The starting design is a nanobody that sits against a strand of a bacterial antibiotic biosynthesis monooxygenase. All structures and outcomes described here are model predictions, untested by experiment.

Target: MVIVAGHLILKNGARDRFLAASEPAVRLARCATGCRDFAVSADLIDPNRINVYEEWETRDDLTRFRESGPDAALMDSIVEVRVREFVVADADGRG

Starting nanobody: EVQLVESGGGLVQPGGSLRLSCAASGFKGHLLTMGWFRQAPGQEREFVALIESVDGDTDYEDSAKGRFTISRDNAKNTVYLQMNSLKPEDTGVYFCAAGLIISEDESGYNYWGQGTQVTVSS

The two are predicted to dock like this:
Amino acid sequence: MVIVAGHLILKNGARDRFLAASEPAVRLARCATGCRDFAVSADLIDPNRINVYEEWETRDDLTRFRESGPDAALMDSIVEVRVREFVVADADGRG
Amino acid sequence: EVQLVESGGGLVQPGGSLRLSCAASGFKGHLLTMGWFRQAPGQEREFVALIESVDGDTDYEDSAKGRFTISRDNAKNTVYLQMNSLKPEDTGVYFCAAGLIISEDESGYNYWGQGTQVTVSS
Repeated sequence: MVIVAGHLILKNGARDRFLAASEPAVRLARCATGCRDFAVSADLIDPNRINVYEEWETRDDLTRFRESGPDAALMDSIVEVRVREFVVADADGRG
Repeated sequence: EVQLVESGGGLVQPGGSLRLSCAASGFKGHLLTMGWFRQAPGQEREFVALIESVDGDTDYEDSAKGRFTISRDNAKNTVYLQMNSLKPEDTGVYFCAAGLIISEDESGYNYWGQGTQVTVSS
């Protein structure tokens, strides 16, 4: 299982446009093979922060979904990215 | 349009050093995680090193630790790979890559250079 998680910082005032523009990608991701969860959410405290969380069953599933790359128009709103991958071993609890 | 251009490859004897450069254009380079991958003949492309866009934290594959150093010059929009104590097994084509997320997997990178050849032989 691969987890992709972290946050983005946006230009002032870009949040609503960014969330609206992200909605099609979230809908596609949630229907994609191997996607267990996919979330793009406004931060409770920082109005310029977007929190990101993805869960994928396999790296192959994630790689296949990524073939389209990031939307260049969405990148114009971003001033900072802190999102990383975590490979989860023994995630089903105590062994 | 993002473009990455590598330079600094060449032929070097075992134990020698090379400094690879990756000049980036056409994007906000400070936003992207930058990485180096290498491909030996007949082998899959493998992760070598990355430098994060935030804080400049770095990560390396095991055989590169202690020998290779990745660094970034934001003023020149350029990423470097200093390779010391080179070994024949370091031979390959070295690719610069850039992506939004922090990943050791090539699928996490959206932009790629054409590669620069590094040959370590006596």

Numbering runs sequentially along each chain. In the binder's CDR3, I102 forms backbone hydrogen bonds with target V83 and E85, with I101 and S103 packed alongside. Binder L100 meets a hydrophobic patch, while L31 in CDR1 rests on target V79. Binder E52, D55 and D105 form salt bridges with target R84, R82 and R59, respectively. Each trial is compared with the best design so far, called the reference.

## Trial 1: I102E

I102E is strongly disfavored by the calculation. The isoleucine lies against target V83 and R84, and with glutamate the model cannot place the nanobody reliably. Burying a charge beside the paired backbones probably costs more than attraction to R84 returns.

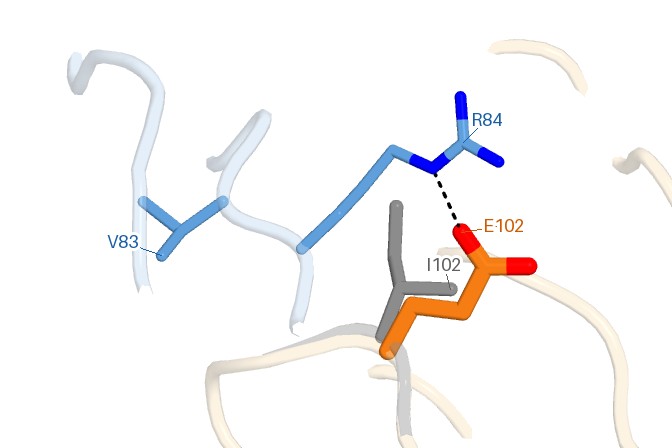
I102E near target V83 and R84, with the old side chain gray, the new one orange and target residues blue. Only one of the repeated predictions is pictured each time, with dashes for its possible hydrogen bonds; some don't hold up in repeat predictions, and the text doesn't count them.

## Trial 2: E52I+L100Y+S107R

E52I+L100Y+S107R is expected to hurt. In the reference, E52 pairs with target R84, L100 contacts target P70, M75 and V81, and S107 hydrogen-bonds to target T63. The variant has no dependable placement, and any of these mutations could be responsible.

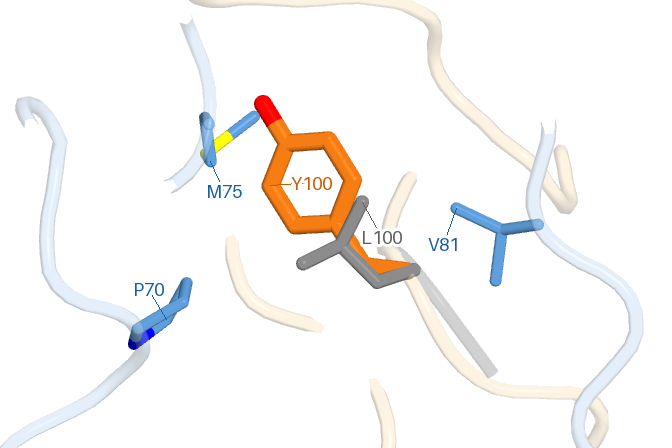
L100Y, overlaid on the reference pose, beside target P70, M75 and V81.

## Trial 3: L32Y

With L32Y, the nanobody is more likely to bind, by the model, and this variant becomes the reference. Both side chains only graze target M75 from CDR1, and binder N110 loses its contact with target P70, so the contacts do not explain the gain.

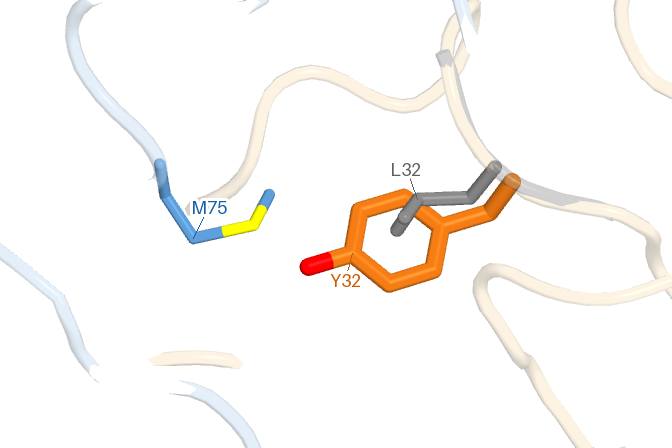
L32Y beside target M75.

## Trial 4: Y32R

The calculation strongly disfavors Y32R. The tyrosine lightly touches target M75, whereas the arginine variant finds no convincing pose. A charge may be poorly tolerated so near that nonpolar side chain.

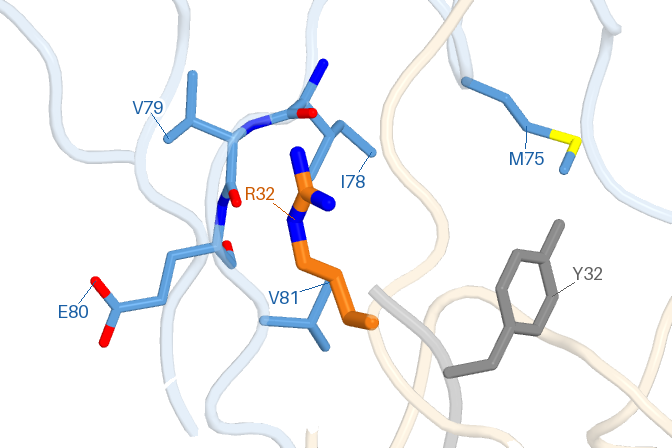
Y32R with target M75 and I78 through V81.

## Trial 5: L100K

L100K is expected to hurt badly. Leucine rests against target M75, and with lysine the placement becomes uncertain. This patch probably needs a hydrophobic partner and offers little to offset taking a charged amine out of water.

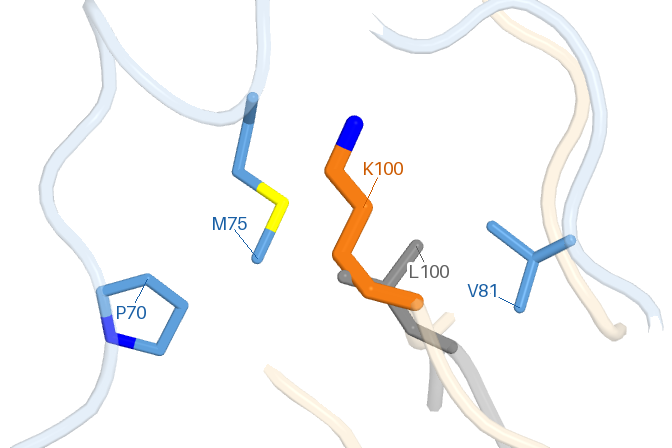
L100K near target P70, M75 and V81.

## Trial 6: Y32W+V54I+I101L

Y32W+V54I+I101L makes binding much less likely, by the model. Before the change, Y32 brushes target M75, V54 meets target E80 and R82, and I101 lies on target V83 and E85. Afterward, no reliable pose emerges. Each mutation is chemically conservative, which suggests a problem of shape, though its location is unresolved.

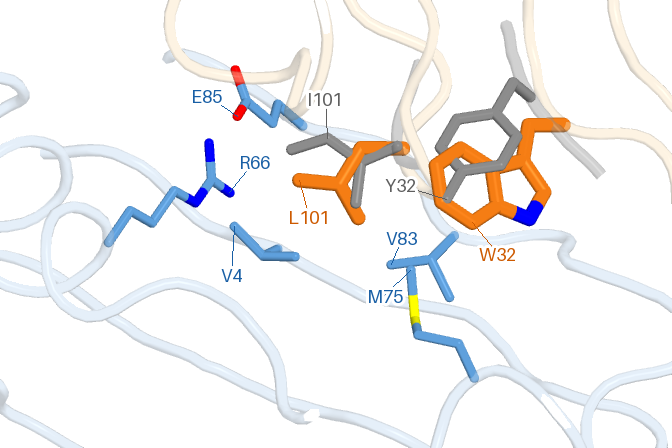
I101L and Y32W with target V4, R66, M75, V83 and E85.

## Trial 7: S107Y

S107Y is heavily disfavored by the calculation. This CDR3 serine sits just within reach of target R59, T63 and R66, all helical residues. With tyrosine the model cannot settle on a complex, perhaps because the ring has too little room against the helix.

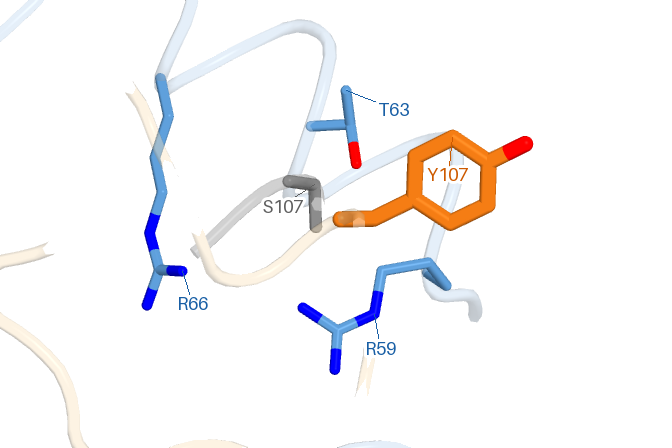
S107Y beside target R59, T63 and R66.

## Trial 8: L31Y

By the model, the L31Y variant is less likely to bind. Leucine's packing against target V79 dwindles to a glancing contact, suggesting that an aliphatic chain fits better than a rigid ring. Binder K28 also moves away from the like-charged target K11, but any relief appears insufficient.

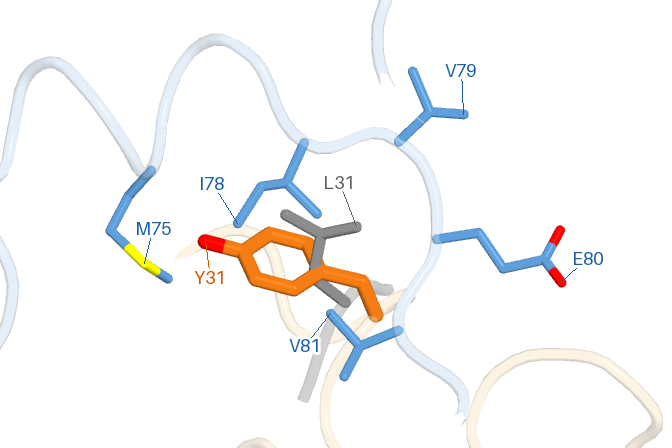
L31Y with target M75 and I78 through V81.

## Trial 9: V54L

V54L is expected to hurt. In CDR2, valine contacts target E80 and R82, while leucine keeps only E80. Although binder S107 gains a backbone hydrogen bond to target R66, the shorter valine seems to suit the strand better.

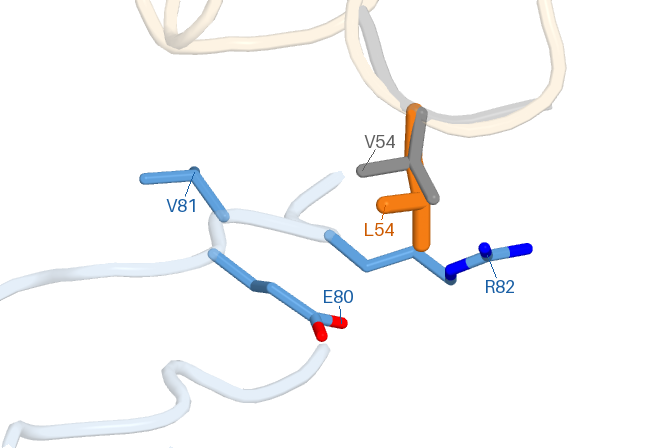
V54L beside target E80, V81 and R82.

## Trial 10: K28N

The calculation disfavors K28N. The CDR1 lysine lies near target K11, and asparagine makes no lasting target contact. Removing one of two neighboring positive charges would ordinarily help, so the contacts leave this result unexplained.

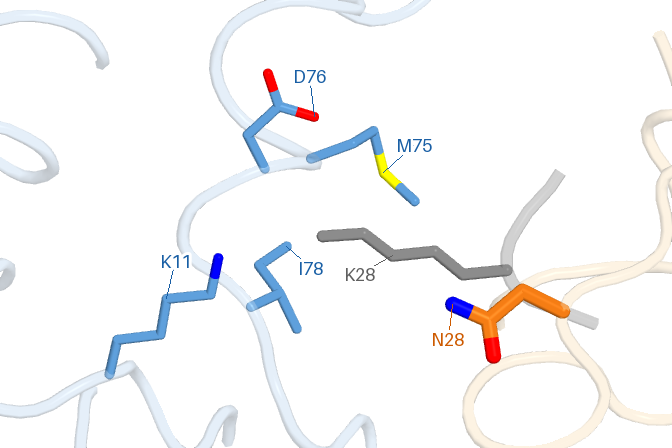
K28N with target K11, M75, D76 and I78.

## Trial 11: H30T

H30T leaves the nanobody less likely to bind, by the model. Histidine has no persistent target contact, and threonine just reaches target I78. Elsewhere, binder D59 gains a salt bridge with target R84, binder S107 hydrogen-bonds to target R66, and binder K28 leaves target K11. However, binder L31 loses its packing on target V79, which may outweigh those changes.

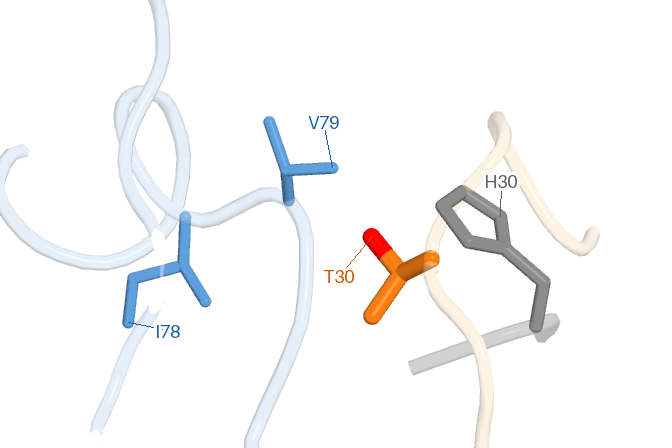
H30T near target I78 and V79.

## Trial 12: G108A

G108A is favored by the calculation and joins L32Y in the reference. Glycine and alanine both make only light contact with target R66 and E85. No new interaction explains the gain, but alanine allows fewer backbone conformations and may steady CDR3.

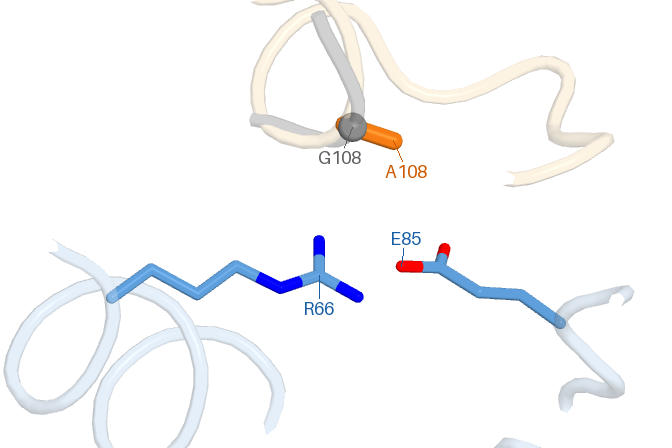
G108A beside target R66 and E85.

## Trial 13: L31M+I101Q+I102Y

L31M+I101Q+I102Y is expected to hurt greatly. In the reference, L31 meets target V79, while I101 and I102 together cover target V4 and V83 through E85. The variant cannot be placed with confidence. Added polarity and bulk may disrupt packing along the strand, though the individual effects cannot be separated.

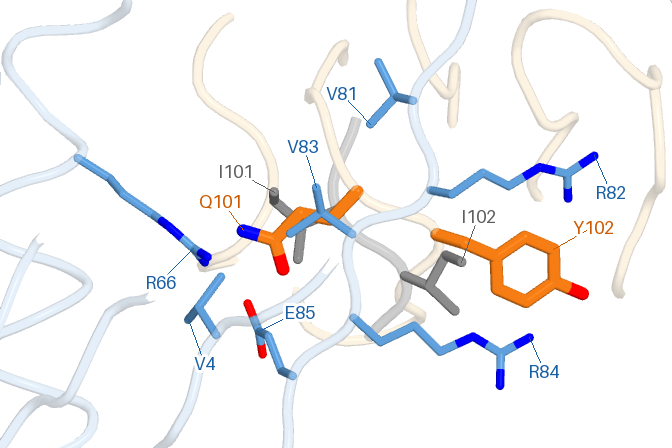
I101Q and I102Y with target V4, R66 and V81 through E85.

## Trial 14: L100F+D105Q+A108G

With L100F+D105Q+A108G, binding is far less likely, by the model. The mutations enlarge the side chain against target M75 and V81, remove the charge paired with target R59, and restore glycine near target R66 and E85. No trustworthy pose remains. Only the glycine has been compared in isolation, and it fares worse than alanine.

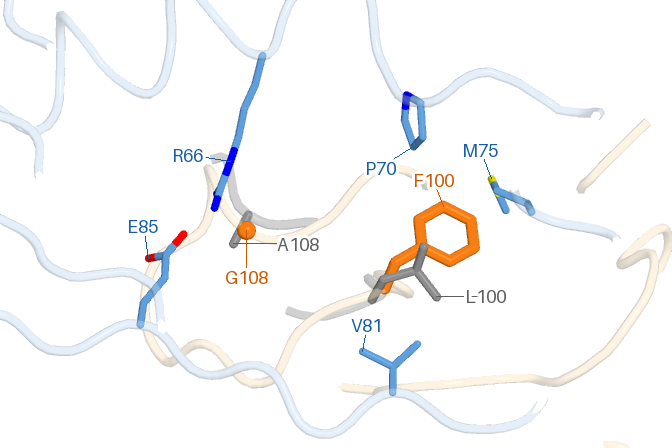
L100F and A108G with target R66, P70, M75, V81 and E85.

## Trial 15: I101H

The calculation strongly disfavors I101H. Isoleucine nestles among target V4, V83, R84 and E85, and replacing it is enough to leave the pose uncertain. A flat, polar ring is probably a poor substitute for a branched hydrocarbon against these valines.

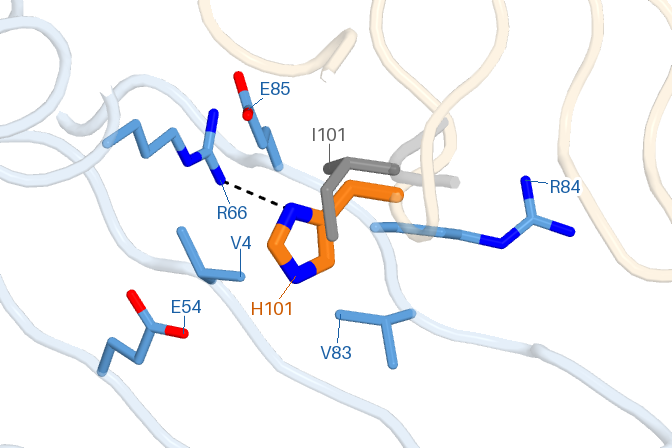
I101H with target V4, E54, R66 and V83 through E85.

## Trial 16: D105P+S107D+A108R

D105P+S107D+A108R is expected to hurt severely. D105 forms a salt bridge with target R59, and S107 and A108 both skim target R66, but the variant yields no dependable complex. Proline may distort the loop, aspartate may be costly to bury, or arginine may be repelled by the target's arginines. This trial cannot distinguish them.

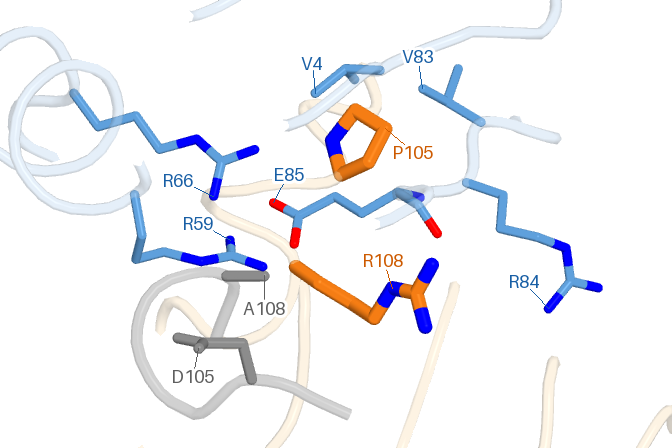
D105P and A108R, overlaid on the reference pose, with target V4, R59, R66 and V83 through E85.

## Trial 17: G29F+D105S+A108S

G29F+D105S+A108S is expected to help, and becomes the reference. Where alanine makes only light contact, S108 hydrogen-bonds to target R59, R66 and E85. S105 still rests against target R59 without the salt bridge, and binder L100 loses contact with target V81. F29, like the glycine before it, has no steady target contact. The new hydrogen bonds plausibly outweigh the losses, but no mutation can be credited alone.

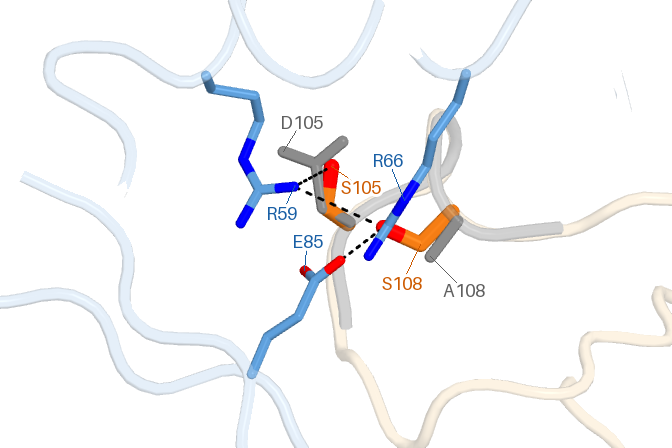
A108S and D105S beside target R59, R66 and E85.

## What this target wants

The best design overall carries G29F+L32Y+D105S+G108S relative to the start. By the model, it is far more likely to bind than the starting nanobody, and its interface is confidently predicted.

Final nanobody: EVQLVESGGGLVQPGGSLRLSCAASGFKFHLYTMGWFRQAPGQEREFVALIESVDGDTDYEDSAKGRFTISRDNAKNTVYLQMNSLKPEDTGVYFCAAGLIISESESSYNYWGQGTQVTVSS

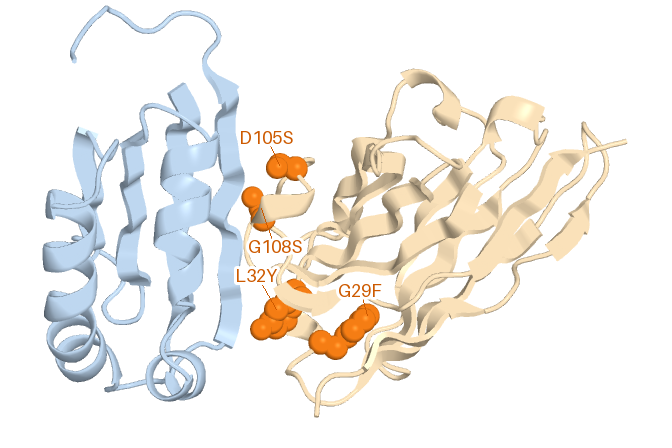
The final complex, with the target pale blue, the binder pale orange and side chains that differ from the start as orange spheres.

The predictions favor a CDR3 that pairs its backbone with target V83 and E85 and carries branched hydrophobic side chains: L100 against target M75, and I101 and I102 along the strand. Farther along the loop, they favor small polar residues, with serines at binder 103, 105, 107 and 108 meeting target E85, R59, T63 and R66.

Around this core, the favored design keeps L31 on target V79, a compact V54 on target R82, and the acids E52 and D55 opposite target R84 and R82, though neither acid is tested alone. Binder Y32, K28 and H30 are preferred to the alternatives tried, for reasons their own contacts do not reveal. The predictions argue against charges like those tried at binder 32, 100 and 102, a polar ring at 101, and larger side chains at 31, 54 and 107.